A nanobody against the S1 motif domain-containing protein of Photinus pyralis

The surface this nanobody covers is made of a helix, the short loop after it and neighbouring strands of the S1 motif domain-containing protein from the firefly Photinus pyralis. Polar side chains line the helix, beside a patch of hydrophobic ones.

Target sequence, possibly one domain of the protein: MDFNRILNKINAAGIGKERKLLKVHEMEVGKVYEIEKFKSIFNAYGRGIVCELTDHVAFFLPQRMAREINDETITQFNKLKMGVVLKQDIIDEGLPQIQLVPIETND

Starting nanobody (VHH): DVQLVESGGGLVQAGGSLGLSCAASGTLLKYNLMGWYRQAPGKQREMVATSGSGGRITYADSAKGRFTISRDNAKNTVYLQMNSLKPEDTAVYYCNYFQFDPSILAGNYWGQGTQVTVSS

In silico complex, binder last:
Amino acid sequence: MDFNRILNKINAAGIGKERKLLKVHEMEVGKVYEIEKFKSIFNAYGRGIVCELTDHVAFFLPQRMAREINDETITQFNKLKMGVVLKQDIIDEGLPQIQLVPIETND
Amino acid sequence: DVQLVESGGGLVQAGGSLGLSCAASGTLLKYNLMGWYRQAPGKQREMVATSGSGGRITYADSAKGRFTISRDNAKNTVYLQMNSLKPEDTAVYYCNYFQFDPSILAGNYWGQGTQVTVSS
Repeated sequence: MDFNRILNKINAAGIGKERKLLKVHEMEVGKVYEIEKFKSIFNAYGRGIVCELTDHVAFFLPQRMAREINDETITQFNKLKMGVVLKQDIIDEGLPQIQLVPIETND
Repeated sequence: DVQLVESGGGLVQAGGSLGLSCAASGTLLKYNLMGWYRQAPGKQREMVATSGSGGRITYADSAKGRFTISRDNAKNTVYLQMNSLKPEDTAVYYCNYFQFDPSILAGNYWGQGTQVTVSS
């Protein structure tokens, strides 16, 4: 099953209606994308984590990251102002380096 | 490894006030969320107020206008000022400390709880 079919399945499960999906290759290296909400979802490939970004965009965490972040941690992340950033396009045989980072706010 | 020291609970008459404090110590990370939760007999634990290291504050509807959360970052201490207390506020109050590092080191810690009893 290709990546686009997996994303369409996740959208059919009701994540962020009308949200455009941001793919890793579309990310600007070093740019912090603000996350409005983290959601865990379940699909045919198991548990995943969706980051609902600003401007009606969604980003799916790599499965290797999702396995390390339980629902309790998601609850706490949702009480913070968080962002996702691409640190390097490719490391160690083609895997991108994605990080979750805090964002300071000037409320 | 993080330790939490809670204080300030007790018995108070309805309409009265109490201040709670919780000091975190140990291996502390810059990015954290400190908060107060409570659990009354026969009820689920519920959030009362949280304060993030980045300045974001959240209150439960039941606390708005009566309770004030504040923090002293230099002392790694969070405070909850509770005014206009009602018998419905009777509960065990728990300090919660969540911290993380962008390198995916995260920890979630709970205090032992302090009893707040509001007599009618």

Numbering runs sequentially along each chain, without an antibody scheme. Nothing here is measured: structures and binding effects alike come from a prediction model.

At the outset, the binder's CDR3 lies across the target's helix, from Glu72 to Phe77, and reaches over to Val101 and Pro102. CDR1 sits alongside, and the binder's framework Tyr37 hydrogen-bonds to target Lys79. Each trial changes the parent, meaning the best design so far.

1. The change p.Thr58Asn replaces a CDR2 threonine that has no persistent contact with the target. The computed result is tighter binding, and this variant becomes the parent. Asn58 hydrogen-bonds to the backbone of target Lys79, while binder Arg56 comes to rest against target Lys81. The amide probably reaches a main-chain partner that the shorter threonine cannot.

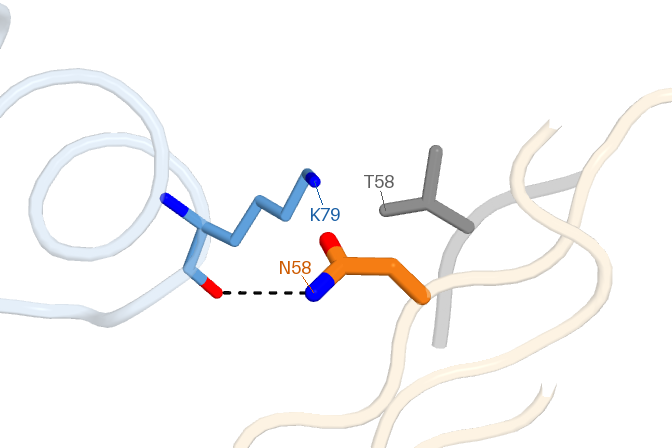
The p.Thr58Asn site beside target Lys79, with the old side chain in gray, the new one in orange and target residues in blue. Dashes in these pictures mark polar contacts in a single prediction; some don't hold up in repeat predictions, and the text doesn't count them.

2. In CDR1, p.Leu33Ile alters a leucine lying against target Gln76, Lys79 and Leu80. Under this change, predicted affinity goes down, and the parent stays. Isoleucine keeps Gln76 and Leu80 but misses Lys79, and binder Asn108 loses its hydrogen bond to Gln76. Branching nearer the backbone seems to fit this stretch of the target less well.

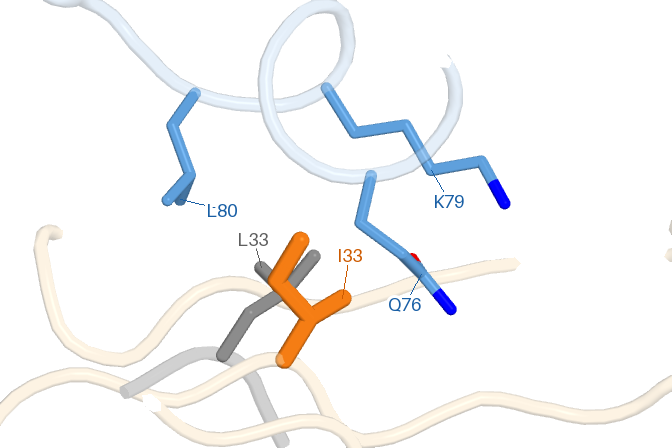
The p.Leu33Ile site with target Gln76, Lys79 and Leu80.

3. The change p.Thr50Asp puts an acid in CDR2, where threonine just grazes target Lys79. If it is made, the nanobody is expected to bind far worse, so Thr50 stays. The model cannot place the variant reliably, leaving no contacts to interpret. A salt bridge to the lysine looks plausible on paper, but partly burying a carboxylate may cost more than it returns.

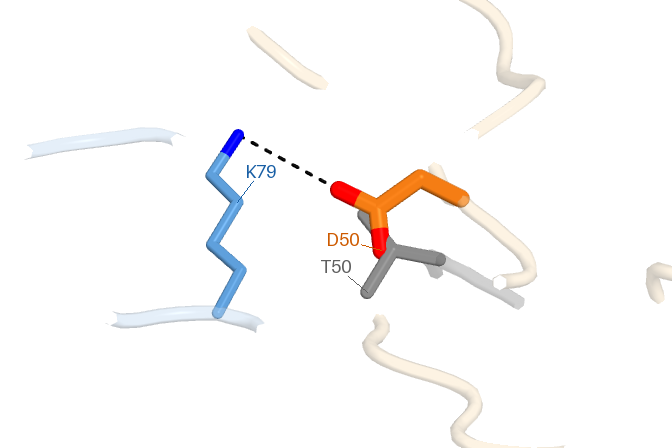
The p.Thr50Asp site with target Lys79.

4. In CDR3, p.Phe98Leu removes a ring that rests on Thr73, Gln76 and Phe77 of the target's helix. Binding is computed to be much weaker, and the change is dropped. No dependable arrangement of the complex emerges. Leucine is still hydrophobic, so the helix probably needs the breadth of the flat ring, including its contact with aromatic Phe77.

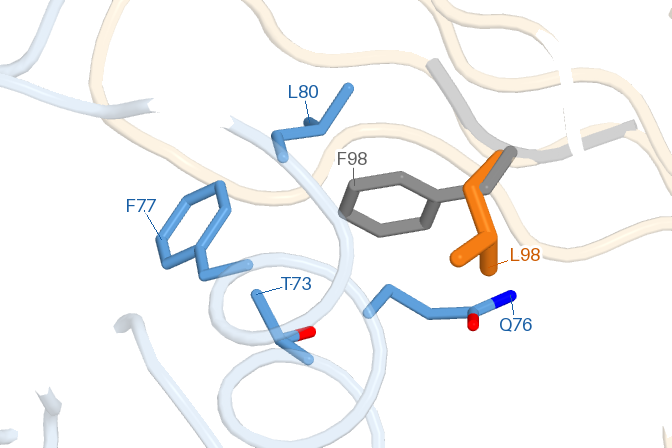
The p.Phe98Leu variant laid onto the parent's pose, with target Thr73, Gln76, Phe77 and Leu80.

5. The change p.Tyr31Phe takes the hydroxyl off a CDR1 ring that leans on target Pro102. Modelled affinity holds about steady, and the parent is retained. Phe31 meets the same proline, and binder Tyr37 picks up a hydrogen bond to target Gln76 without evident benefit. The hydroxyl appears dispensable.

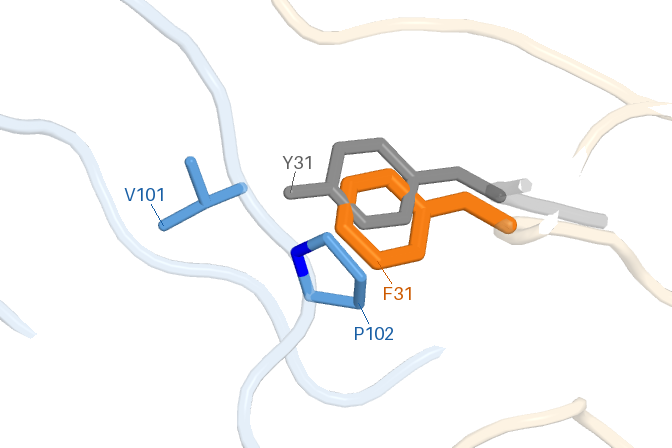
The p.Tyr31Phe site with target Val101 and Pro102.

6. With p.Gly55Tyr, a large ring replaces a CDR2 glycine in marginal contact with target Thr105. The nanobody is predicted to bind worse, so glycine stays. Tyrosine makes no more of Thr105, and neighbouring binder Arg56 loses a hydrogen bond to the backbone of target Leu80. The loop may depend on glycine's backbone freedom to position that arginine.

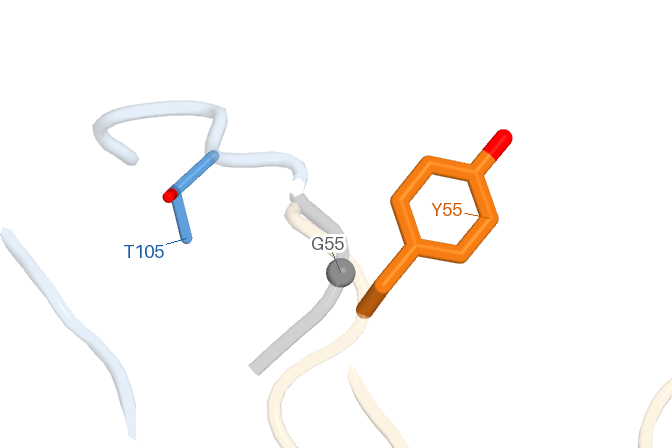
The p.Gly55Tyr site with target Thr105.

7. The change p.Tyr31Leu swaps the CDR1 ring against target Pro102 for an aliphatic side chain. The calculation gives weaker binding, and Tyr31 is kept. Leucine touches target Leu80 as well as Pro102, but binder Phe100 trades its contacts with target Met82 and Pro102 for Leu100, and binder Asn108 lets go of target Gln76. Since phenylalanine is tolerated here, a ring probably helps keep the adjacent Phe100 seated.

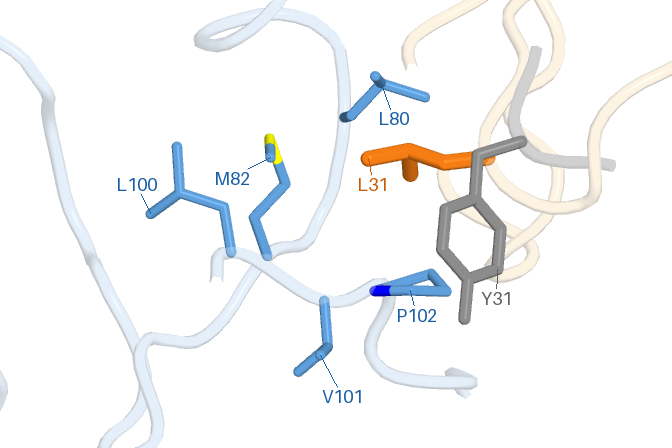
The p.Tyr31Leu site with target Leu80, Met82, Leu100, Val101 and Pro102.

8. In CDR2, p.Ser53Phe enlarges a serine that only brushes target Pro102. Under this change, predicted affinity stays about level, and the parent stands. The ring lies against target Pro102 and Glu104, and the backbone of binder Gly54 hydrogen-bonds to target Thr105, but binder Arg56 no longer presses on target Leu80. Gains and losses may simply cancel.

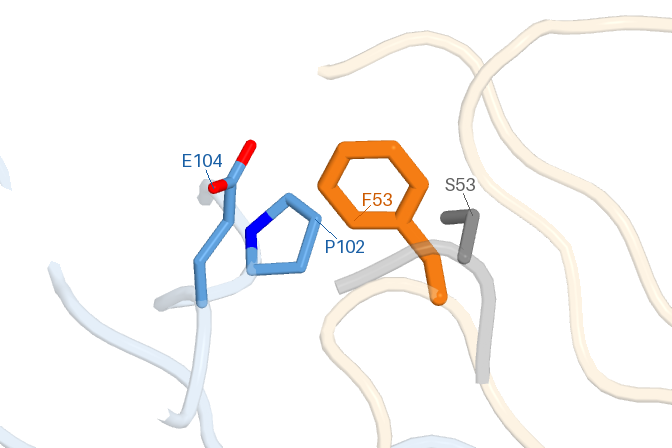
The p.Ser53Phe site with target Pro102 and Glu104.

9. The change p.Ala106Thr alters a CDR3 alanine that makes glancing contact with target Thr73. If it is made, the nanobody is expected to bind far better, and this variant, which also carries Asn58, becomes the parent. Thr106 still only grazes Thr73, while binder Ser53 now settles against target Pro102. These contacts hardly explain so large a gain; the branched threonine may steady CDR3 in its bound shape.

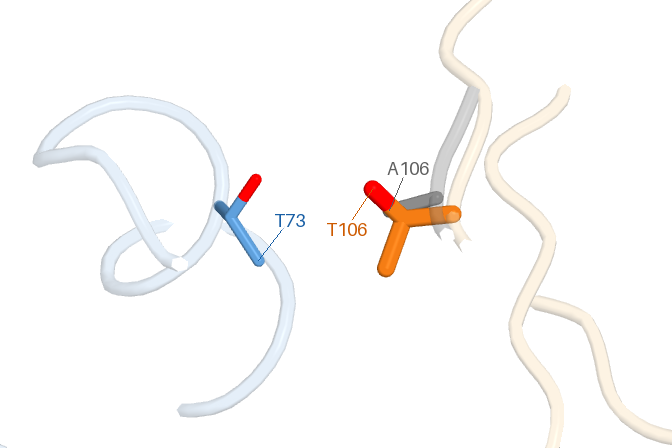
The p.Ala106Thr site with target Thr73.

10. In CDR3, p.Asn108Phe replaces an amide that hydrogen-bonds to target Glu72 and Gln76. Computed binding is much weaker, and the change is discarded. The ring lies against the same residues without hydrogen-bonding. Binder Asn96 also loses its bond to Gln76, binder Ser53 leaves target Pro102, and binder Pro102 leaves target Val101. Such scattered losses suggest that bulk at this polar spot displaces the nanobody.

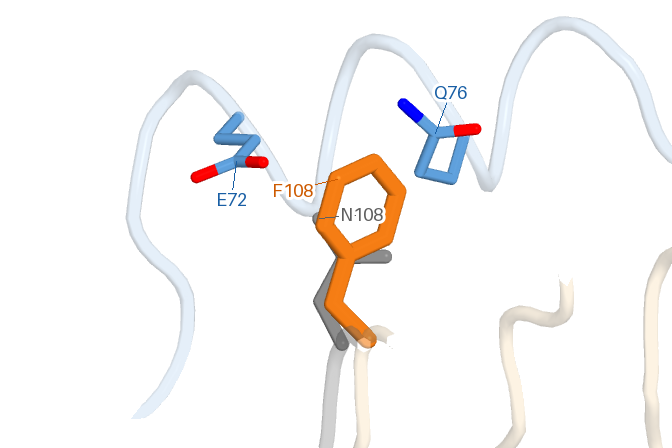
The p.Asn108Phe site with target Glu72 and Gln76.

11. The change p.Pro102Leu concerns the binder's own proline in CDR3, which rests on target Gln99 and Val101 and shares a main-chain hydrogen bond with target Leu100. Modelled affinity goes down, so proline stays. Leucine keeps the side-chain contacts but loses the main-chain bond, and binder Ser53 slips off target Pro102. Proline's constrained backbone probably aligns the loop with the target's strand.

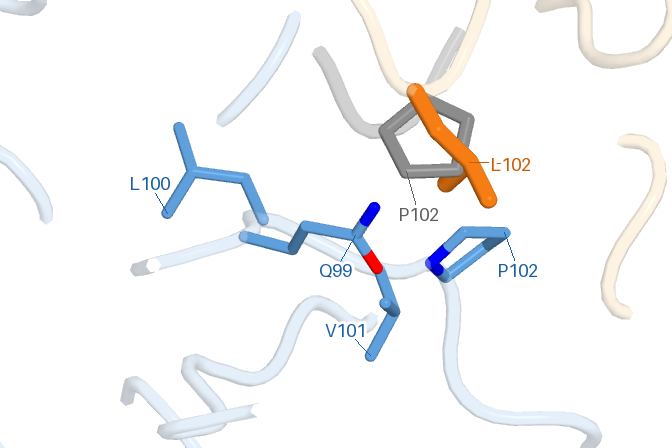
The binder's p.Pro102Leu site with target Gln99, Leu100, Val101 and Pro102.

12. Next door, p.Ser103Ile replaces a CDR3 serine that skims target Gln99. With this change the nanobody is predicted to bind worse, and the parent is unchanged. Isoleucine gets no firmer hold on Gln99. Binder Tyr31 and Ile104 gain contacts with target Val101 and Glu68 respectively, but binder Pro102 loses Val101 and binder Ser53 loses target Pro102. The larger side chain seems to shift the loop without finding a hydrophobic partner.

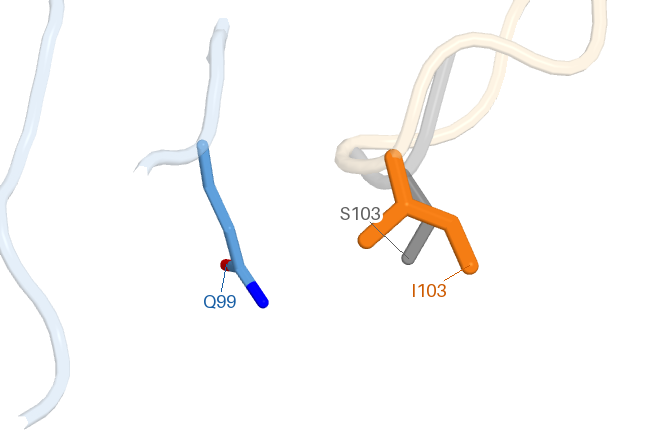
The p.Ser103Ile site with target Gln99.

13. The change p.Asn108Thr puts a shorter polar residue in place of the amide bonded to target Glu72 and Gln76. Computed binding is essentially unaltered, and Asn108 remains. Threonine gives up the hydrogen bonds and only just reaches Gln76. Those bonds therefore seem to add little, and the penalty for phenylalanine more likely reflects its bulk or hydrophobicity.

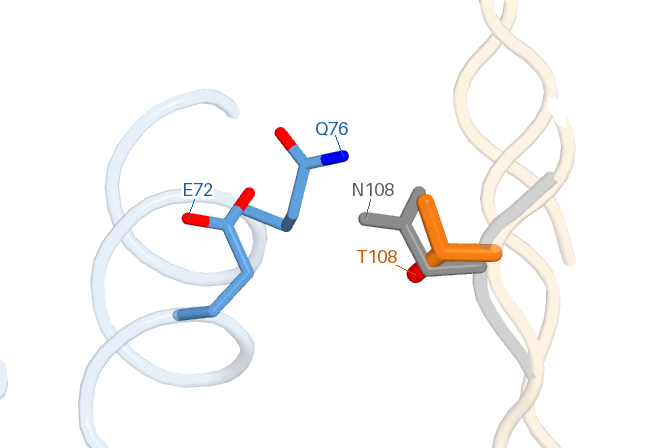
The p.Asn108Thr site with target Glu72 and Gln76.

14. With p.Pro102Gly, the binder loses the proline that meets target Gln99, Leu100 and Val101. Under this change, predicted affinity falls sharply, and the parent is kept. The model settles on no trustworthy binding position. Glycine frees the backbone and also removes the side chain that leucine still supplied, which may explain why it fares worse.

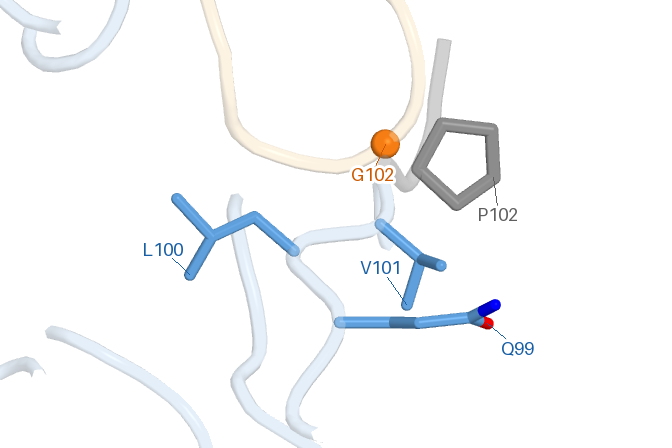
The binder's p.Pro102Gly variant laid onto the parent's pose, with target Gln99, Leu100 and Val101.

15. The change p.Ser53Lys adds a positive charge to CDR2, where serine now sits against target Pro102. If it is made, the nanobody is expected to bind far worse, so Ser53 stays. Lysine keeps that contact and forms a salt bridge with target Glu104, while binder Pro102 loses target Val101. The contacts leave the size of the drop unexplained. Phenylalanine was tolerated in the earlier parent, so charge may matter more than bulk.

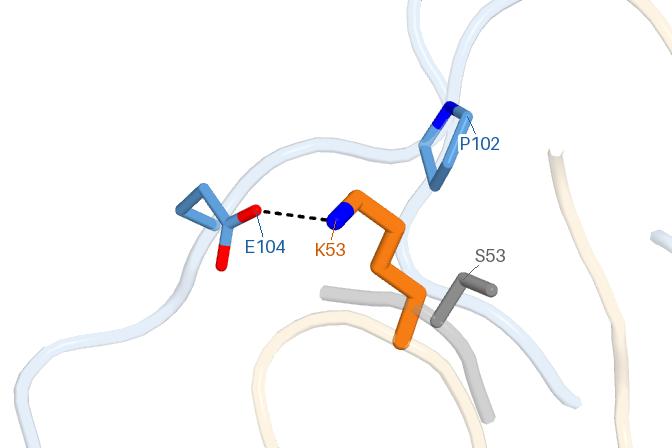
The p.Ser53Lys site with target Pro102 and Glu104.

16. In CDR3, p.Phe100Val shrinks a side chain nestled among target Phe77, Leu80, Met82 and Pro102. The calculation gives much weaker binding, and the change is not kept. The variant cannot be positioned with any certainty. Valine is probably too short to fill this hydrophobic hollow between helix and strands.

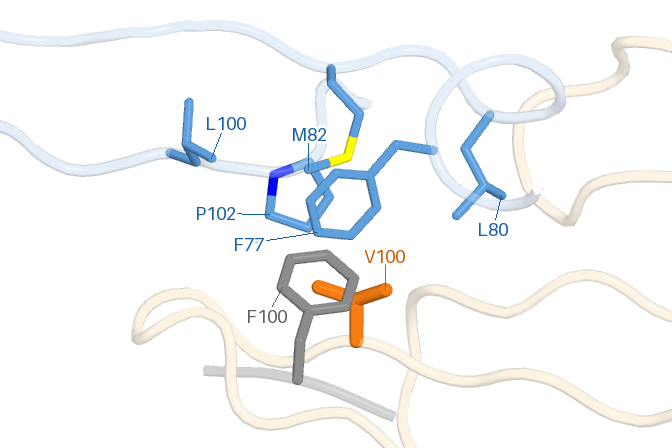
The p.Phe100Val site with target Phe77, Leu80, Met82, Leu100 and Pro102.

The best design overall is p.Thr58Asn/p.Ala106Thr. It is predicted to bind far better than the starting nanobody, with a confidently modelled interface.

Final sequence: DVQLVESGGGLVQAGGSLGLSCAASGTLLKYNLMGWYRQAPGKQREMVATSGSGGRINYADSAKGRFTISRDNAKNTVYLQMNSLKPEDTAVYYCNYFQFDPSILTGNYWGQGTQVTVSS

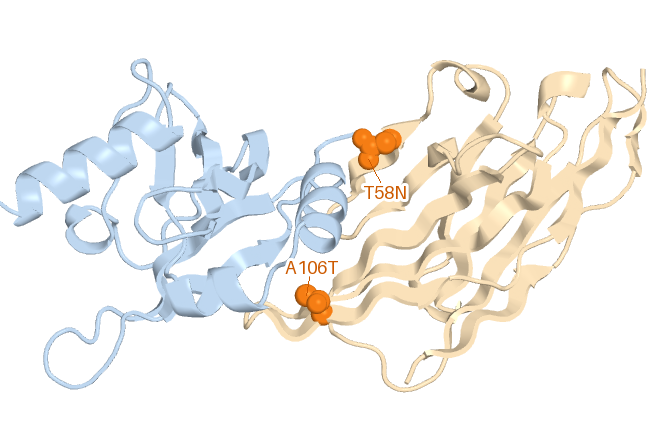
The whole final complex, with the target in pale blue, the binder in pale orange and the side chains that differ from the start as orange spheres.

For this target, the predictions favor an aromatic centre: binder Phe98 on the helix and Phe100 in the hollow formed by target Phe77, Leu80, Met82 and Pro102. Beside them, the binder does best with leucine at 33 and a ring, tyrosine or phenylalanine, at 31. Binder Ile104 adds hydrophobic contact with target Met65, Ile69 and Leu100, although no trial tests it.

Around that centre, the predictions favor hydrogen bonds to the target's backbone: binder Asn58 to Lys79, Arg56 to Leu80, Pro102 to Leu100 and Gly54 to Thr105. They also favor binder residues that probably shape the loops, namely Gly55, Pro102 and Thr106, and a modest polar side chain at 108. They argue against shrinking the central rings, adding bulky hydrophobic groups at 55, 103 or 108, and placing aspartate at 50 or lysine at 53, even with an opposite charge nearby on the target.